# Mutating a nanobody against thiosulfate sulfurtransferase

The target is a thiosulfate sulfurtransferase from Actinomycetota, possibly a single domain of this sulfur-transferring enzyme.

Target sequence: MVERPCASSGVRDRNRTRAQLMTDIDLTELTERRDELVVLDVRALWEFDGSYGNDCCRRQGHIPGAIHFDVQELLTMGEVEVRERLGLPEGTEVVAYCHSGSRSQMATQALRALGFNARNYRGSWHEYAASDLPLEI

Starting nanobody: EVQLVESGGGLVQPGGSLRLSCAASGGTSEYTVWGWFRQAPGKEREFVAAIMESLGLTAYADSVKGRFTISADNSKNTAYLQMNSLKPEDTAVYYCAKSEFFSRTDWGQGTLVTVSS

The predicted pose of the binder on its target:
Amino acid sequence: MVERPCASSGVRDRNRTRAQLMTDIDLTELTERRDELVVLDVRALWEFDGSYGNDCCRRQGHIPGAIHFDVQELLTMGEVEVRERLGLPEGTEVVAYCHSGSRSQMATQALRALGFNARNYRGSWHEYAASDLPLEI
Amino acid sequence: EVQLVESGGGLVQPGGSLRLSCAASGGTSEYTVWGWFRQAPGKEREFVAAIMESLGLTAYADSVKGRFTISADNSKNTAYLQMNSLKPEDTAVYYCAKSEFFSRTDWGQGTLVTVSS
Repeated sequence: MVERPCASSGVRDRNRTRAQLMTDIDLTELTERRDELVVLDVRALWEFDGSYGNDCCRRQGHIPGAIHFDVQELLTMGEVEVRERLGLPEGTEVVAYCHSGSRSQMATQALRALGFNARNYRGSWHEYAASDLPLEI
Repeated sequence: EVQLVESGGGLVQPGGSLRLSCAASGGTSEYTVWGWFRQAPGKEREFVAAIMESLGLTAYADSVKGRFTISADNSKNTAYLQMNSLKPEDTAVYYCAKSEFFSRTDWGQGTLVTVSS
């Protein structure tokens, strides 16, 4: 019971299930297993590159090594294009994050429907940016 | 085949409210995702909100969190966007989108929202 996501519109969703909670990953596991994980940043490009950040966060950028894949592209692309864009083997463990976990929860469900072992970093950039961990721009 | 029709746009003063509706022909499934997007003059289309009613999941752009609420009634094949505390920067053509993850996305024609004093 150590980490709970910061309250946001996505966190206040009353329909979270046990399966959704079982697919979450916290900052500790993400950090310890970073070399094993593919990390997907599903924010807008200007959030990812730090040119316009998330107003509540003092640090701007993305988790080092994260692949950018805006959720709006994920919502509108076909399966073949998504697979080509990602270039990842089936079953790859993919961690999605956004600013506060809501966009990445939807991305996680979409990626699981494609057969990826997708998990949601619910703390997302809001939590990561508050830490001393490295970032990229 | 699948047609989406937005309604509810118009002119409103800053601080005001509007409710957009999007009615679609065809049906829904457990994988139906509704989205609202917007395009301001001279800008690229941007994501506003999405909902997957079957799992109770919503997502919002940071710029609209706390002010906009997306909802859907899949039995009526309709999505809604409640827009409160409107600002001049919310001025755009708003588009409804409907998809079934990785299937073809169907788009509406758009409804204009103008926020100005």

The site centers on two largely helical stretches of the target, Val71 to Glu79 and Ser102 to Leu114. The nanobody meets them with its framework and two binding loops, CDR2 and CDR3. Numbering is sequential along each chain and follows no antibody scheme.

All structures and outcomes here are computed, and none is measured. Each design mutates the baseline, the best design so far.

## Design 1: Tyr31 to Phe, Phe102 to Gly

The binder's Tyr31 has no steady partner, while its Phe102 nestles among target Leu74, Gly78, Glu79, Val82, Ala110 and Leu114. Computed binding goes down, and no reliable pose emerges. Losing the ring may empty a mostly hydrophobic patch, but neither mutation is tested alone.

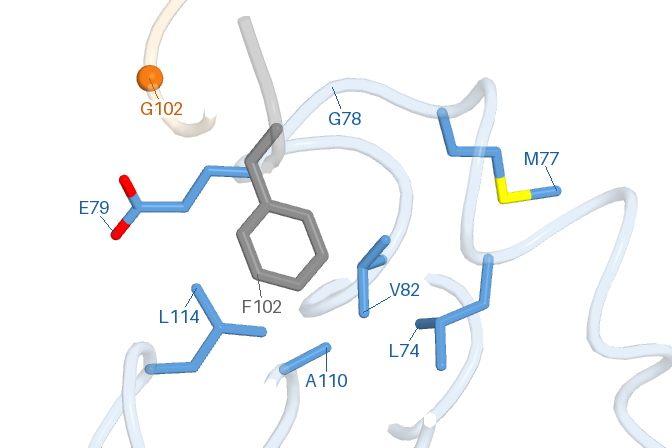
Phe102 to Gly, overlaid on the earlier pose near target Leu74, Val82 and Leu114, with the old side chain gray, the new residue orange and the target blue. Dashes in these pictures mark polar contacts in a single prediction; the text goes by what most predictions agree on, which may be fewer bonds.

## Design 2: Tyr31 to Phe, Arg104 to Pro

Neither binder residue consistently touches the target. Computed binding goes down, leaving the nanobody's placement uncertain. Contacts don't explain this, though proline may restrict the CDR3 backbone.

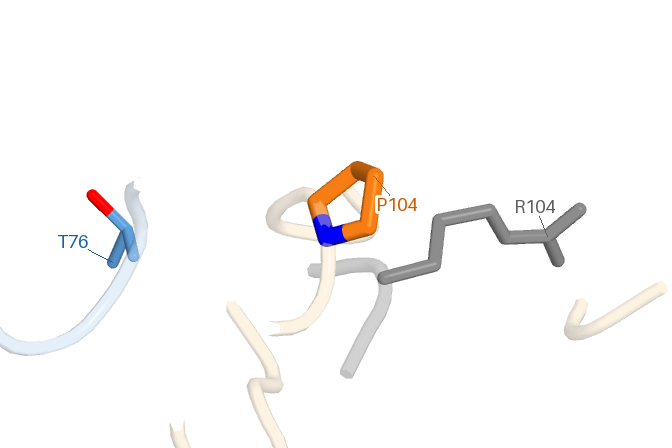
Arg104 to Pro beside target Thr76.

## Design 3: Ile51 to Leu, Leu57 to Gly, Ser99 to Thr

Binder Leu57 rests on target Gln105 and Met106, while binder Ile51 and Ser99 graze Met106 and Leu75, respectively. Computed binding goes down sharply, with no dependable pose. The lost leucine packing is one plausible cause.

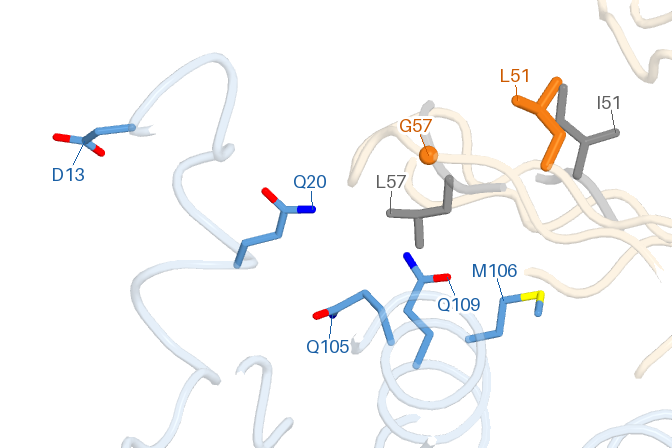
Leu57 to Gly and Ile51 to Leu near target Gln105, Met106 and Gln109.

## Design 4: Leu57 to Thr, Phe102 to Gly

The binder's Leu57 lies against target Gln105 and Met106, and its Phe102 covers the patch around Leu114. With both replaced, computed binding goes down and the pose is unresolved. Shrinking two hydrophobic contacts together may cost too much. The starting nanobody remains the baseline.

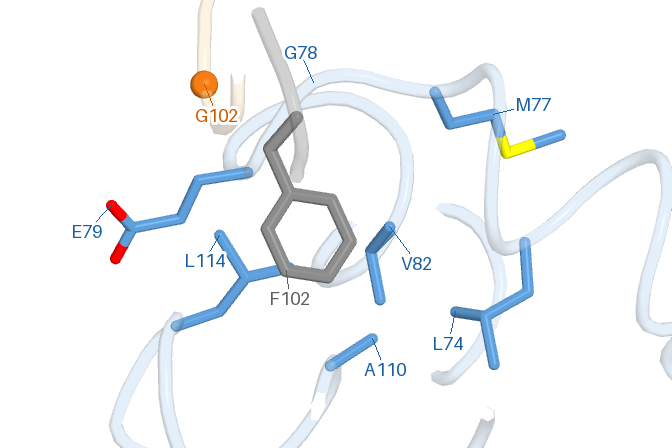
Phe102 to Gly among target Leu74, Glu79, Val82 and Leu114.

## Design 5: Phe101 to Leu, Phe102 to Gly, Ser103 to Lys

In CDR3, Phe101 touches target Gln109 and Ala110, Phe102 occupies the Leu114 patch, and Ser103 has no regular partner. Computed binding goes up sharply, making this the baseline.

Leu101 meets target Leu75 and Ala110, Gly102 forms a backbone-to-backbone hydrogen bond with target Glu79, and Lys103 stays free. Binder Tyr31, Val33 and Arg45 gain contacts with target Ala113, Leu75 and Gln72, respectively. Shedding both rings may let the loop settle against the target's backbone. Gly102 also appears in two losing designs, so the credit belongs to the combination.

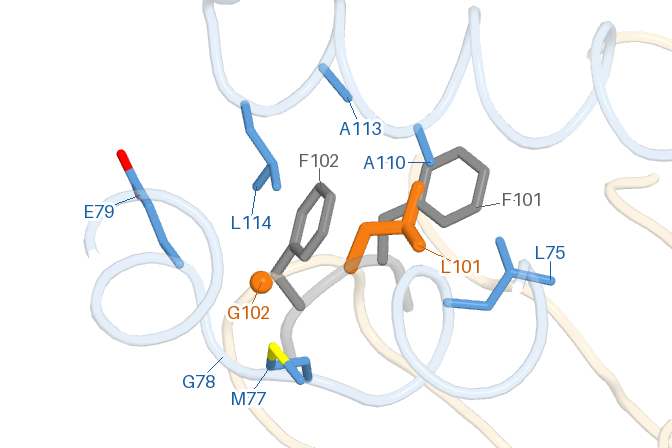
Phe102 to Gly and Phe101 to Leu near target Leu75, Glu79 and Ala110.

## Design 6: Arg104 to Pro

Binder Arg104, without a steady contact in the starting complex, now changes alone. Computed binding goes down steeply, and the nanobody cannot be placed reliably. Proline removes a charge and a backbone hydrogen bond donor and stiffens the chain, any of which could disturb CDR3.

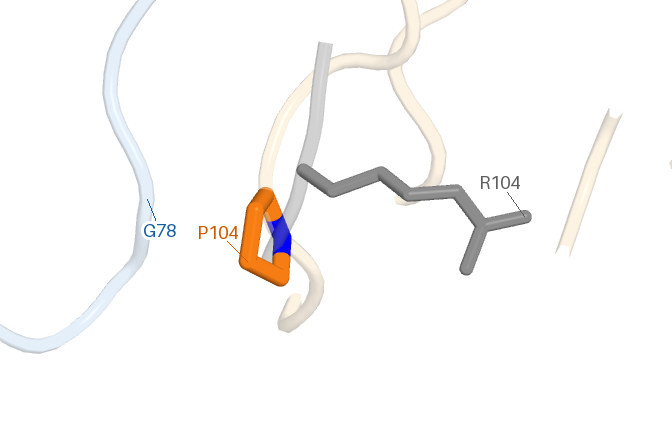
Arg104 to Pro beside target Gly78.

## Design 7: Tyr31 to Ile, Ala50 to Thr, Leu57 to Phe

The binder's Tyr31 leans on target Ala113, its Ala50 brushes Leu75 and Met106, and its Leu57 spans Gln105, Met106 and Gln109. Computed binding goes down a long way, without a trustworthy pose. Extra bulk in CDR2 may crowd the target helix.

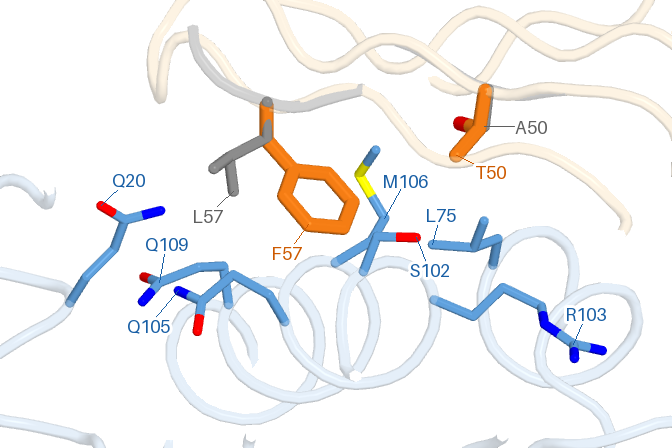
Leu57 to Phe and Ala50 to Thr, overlaid on the earlier pose near target Leu75, Gln105 and Met106.

## Design 8: Leu57 to Phe

Only binder Leu57 changes, at its seat on target Gln105, Met106 and Gln109. Computed binding again goes down sharply, and no clear pose remains. This mutation is enough for a large loss, probably because a rigid ring fits poorly where leucine sits.

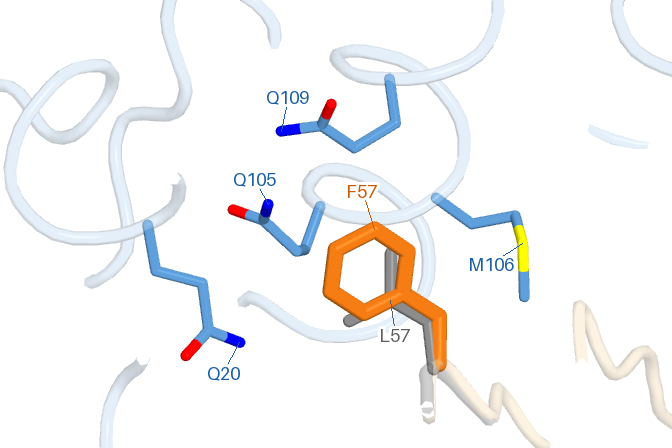
Leu57 to Phe, overlaid on the earlier pose against target Gln105, Met106 and Gln109.

## Design 9: Val33 to Ile, Leu57 to Thr

Binder Val33 touches target Leu75, and binder Leu57 lies along the Met106 helix. Computed binding goes down.

Ile33 additionally reaches target Ala110, and Thr57 adds a hydrogen bond to target Gln109. Among other shifts, binder Arg45 and Asp62 lose hydrogen bonds to target Gln72 and Asn54. The local gains may not repay those losses.

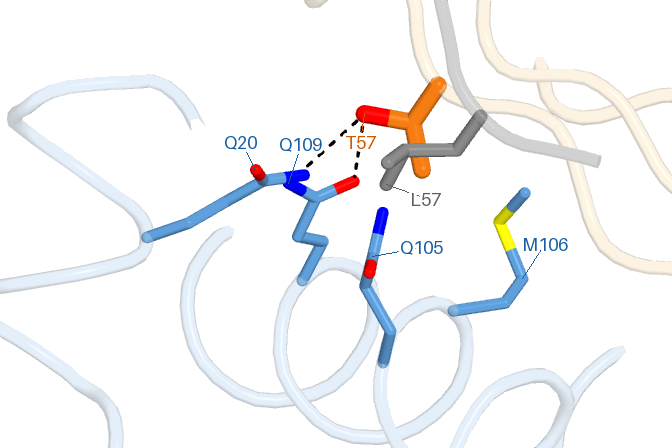
Leu57 to Thr beside target Gln105, Met106 and Gln109.

## Design 10: Thr105 to Ala

Binder Thr105 sits against target Thr76 and hydrogen bonds to its backbone. With alanine, computed binding goes up, and the mutation is carried forward.

Ala105 keeps the packing and bonds to Thr76 backbone to backbone. Binder Phe37 also reaches Thr76, and binder Arg104 forms a salt bridge with target Glu81, although Val33 and Leu101 release target Leu75. The smaller side chain probably lets the two backbones approach.

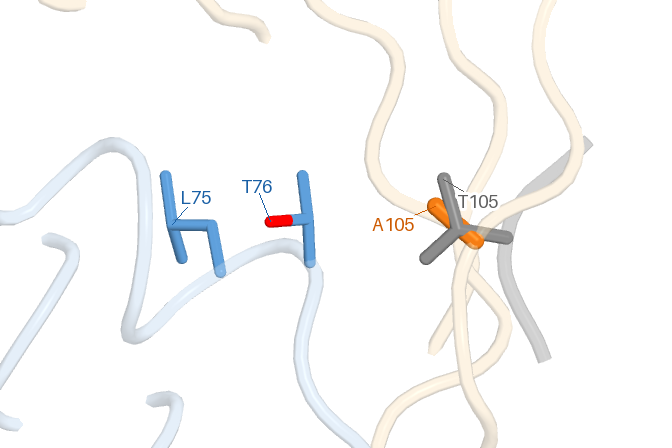
Thr105 to Ala beside target Leu75 and Thr76.

## Design 11: Thr58 to Ser, Gly102 to Ser

Binder Thr58 skims target Ser102 and Met106, while binder Gly102 bonds to the backbone of target Glu79. Computed binding goes up, and both mutations join the baseline.

The serines preserve those contacts. Binder Leu101 adds a second backbone bond to Glu79, binder Tyr60 gains a backbone hydrogen bond to target Ser102, and Val33 regains target Leu75. Replacing flexible glycine may steady CDR3, though the two effects cannot be separated.

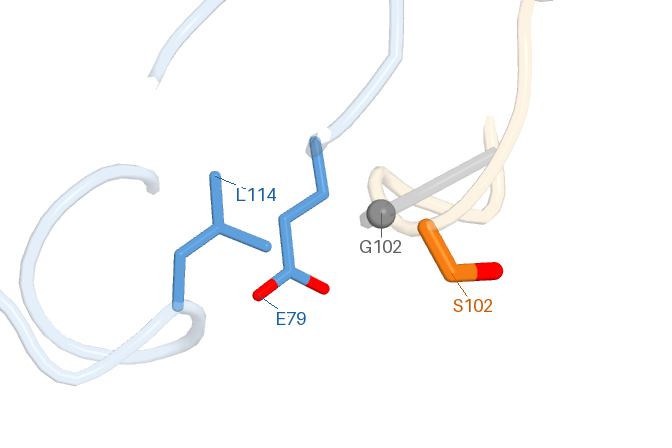
Gly102 to Ser near target Glu79 and Leu114.

## Design 12: Ile51 to Ser, Leu101 to His, Lys103 to Trp

Binder Leu101 bonds to target Glu79 and contacts Ala110 and Leu114. The binder's Ile51 only grazes target Met106, and its Lys103 the stretch around Gly78. Computed binding goes down heavily, with no convincing pose. Polar histidine may suit the hydrophobic patch poorly, and losing Ile51 could loosen the nanobody's own core.

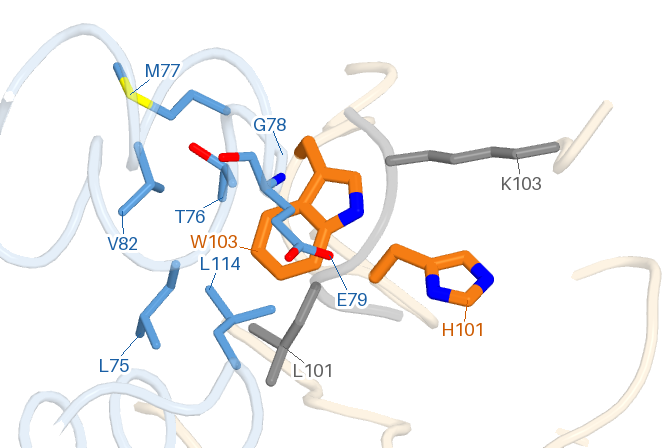
Lys103 to Trp and Leu101 to His, overlaid on the earlier pose near target Thr76, Glu79 and Leu114.

## Design 13: Val33 to Tyr, Ala50 to Pro

Binder Val33 and Ala50 rest on target Leu75 and Met106, respectively. Computed binding goes down by a wide margin.

Both replacements touch Leu75 and Met106, and Tyr33 hydrogen bonds to the backbone of target Ala110. However, framework Arg45 loses its bonds to target Gln72, and framework Glu46 leaves target Trp46. Added bulk in the middle may lift this edge away.

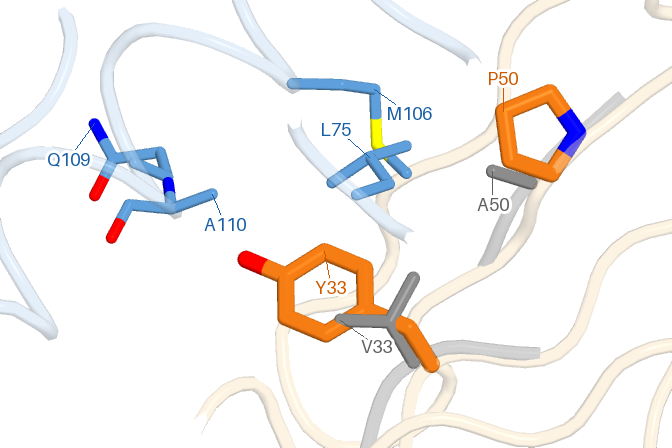
Val33 to Tyr and Ala50 to Pro against target Leu75, Met106 and Ala110.

## Design 14: Leu57 to Met, Ala97 to Leu, Arg104 to Ile

Binder Leu57 lines the target's Met106 helix, while binder Ala97 and Arg104 lightly touch target Thr76. Here computed binding goes down.

Met57 keeps leucine's partners, Leu97 meets target Leu75 and Thr76, and Ile104 meets target Glu81. Binder Phe37 loses Thr76, and binder Asp62 loses its salt bridge to target Arg103, which may outweigh the new packing.

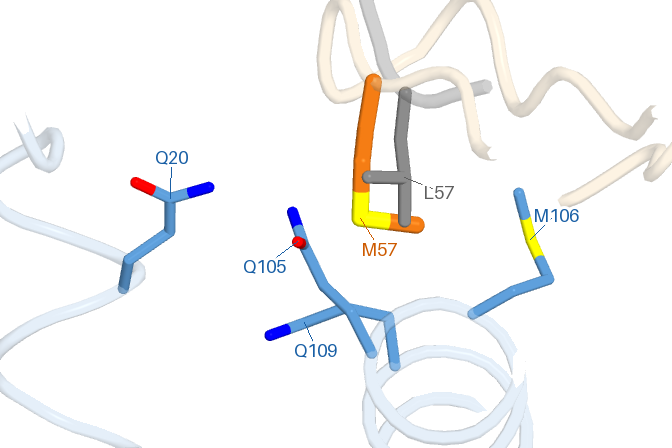
Leu57 to Met beside target Gln105, Met106 and Gln109.

## Design 15: Ser102 to Ala, Lys103 to Arg

The binder's Ser102 pairs with the backbone of target Glu79, and its Lys103 brushes the same stretch. Computed binding goes down with this pair.

Ala102 retains the bond and adds target Leu114, while the new arginine makes only glancing contact. Binder Tyr31, Val33 and Leu57 lose target Ala113, Leu75 and Gln109, respectively, suggesting a shift in how the nanobody sits.

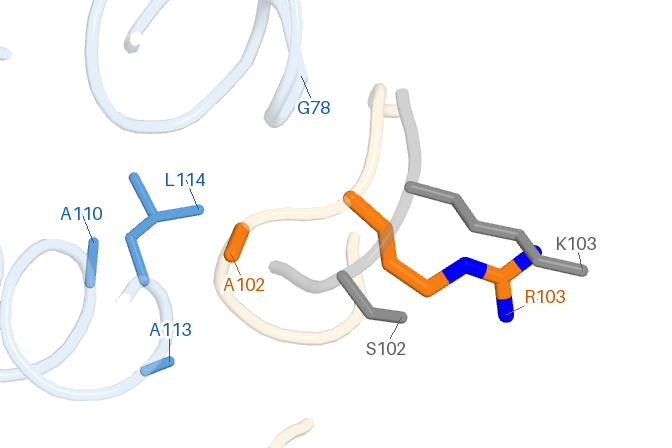
Ser102 to Ala and Lys103 to Arg near target Gly78 and Leu114, with the old binder overlaid on the new pose.

## Design 16: Tyr31 to Phe, Ser102 to Gly, Arg104 to Pro

The binder's Tyr31 contacts target Ala113, its Ser102 bonds to Glu79, and its Arg104 skims Thr76 through Gly78. Computed binding goes down.

Phe31 and Gly102 keep their predecessors' contacts, and Pro104 rests on target Gly78. Binder Leu101, however, loses both its bond to target Glu79 and its contact with Leu114. Glycine and proline together may reshape CDR3.

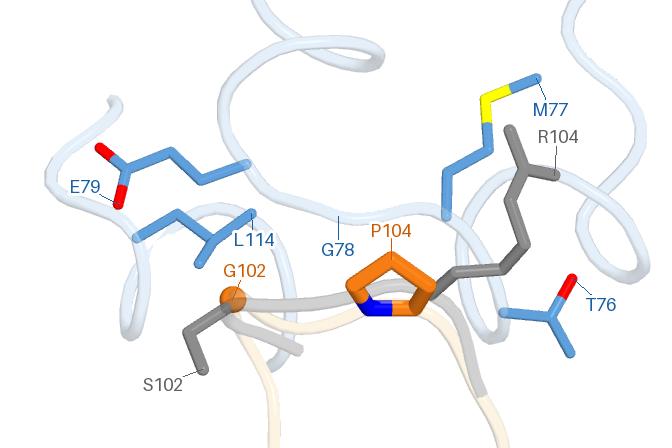
Arg104 to Pro and Ser102 to Gly near target Gly78, Glu79 and Leu114.

## The resulting nanobody

Design 11 is the best overall, with computed binding far above the start. It carries Thr58 to Ser, Phe101 to Leu, Phe102 to Ser, Ser103 to Lys and Thr105 to Ala.

Final sequence: EVQLVESGGGLVQPGGSLRLSCAASGGTSEYTVWGWFRQAPGKEREFVAAIMESLGLSAYADSVKGRFTISADNSKNTAYLQMNSLKPEDTAVYYCAKSELSKRADWGQGTLVTVSS

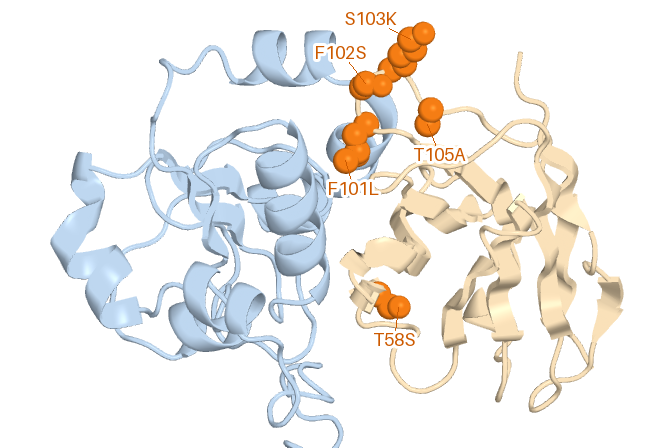
The final complex, with the target pale blue, the binder pale orange and side chains that differ from the start as orange spheres.

## What this target wants

The predictions favor a CDR3 that pairs its backbone with target Thr76 and Glu79. The best combination has leucine at binder position 101, covering target Ala110 and Leu114, with a small serine at 102 and alanine at 105.

They also favor modest aliphatic side chains in the middle: binder Val33 on target Leu75, and binder Ala50 and Leu57 on the Met106 helix. The framework completes the interface, with Phe37 and Trp107 against target Thr76, Arg45 bonded to target Gln72, and Phe47 and Asp62 engaging target Arg103.

The clearest things to avoid in the binder are phenylalanine at 57 and proline at 104, each of which sharply lowers computed binding alone. Enlarging positions 33 and 50 also looks unfavorable, though it is tested only in combinations. In these predictions, extra side-chain packing often fails to make up for contacts lost elsewhere.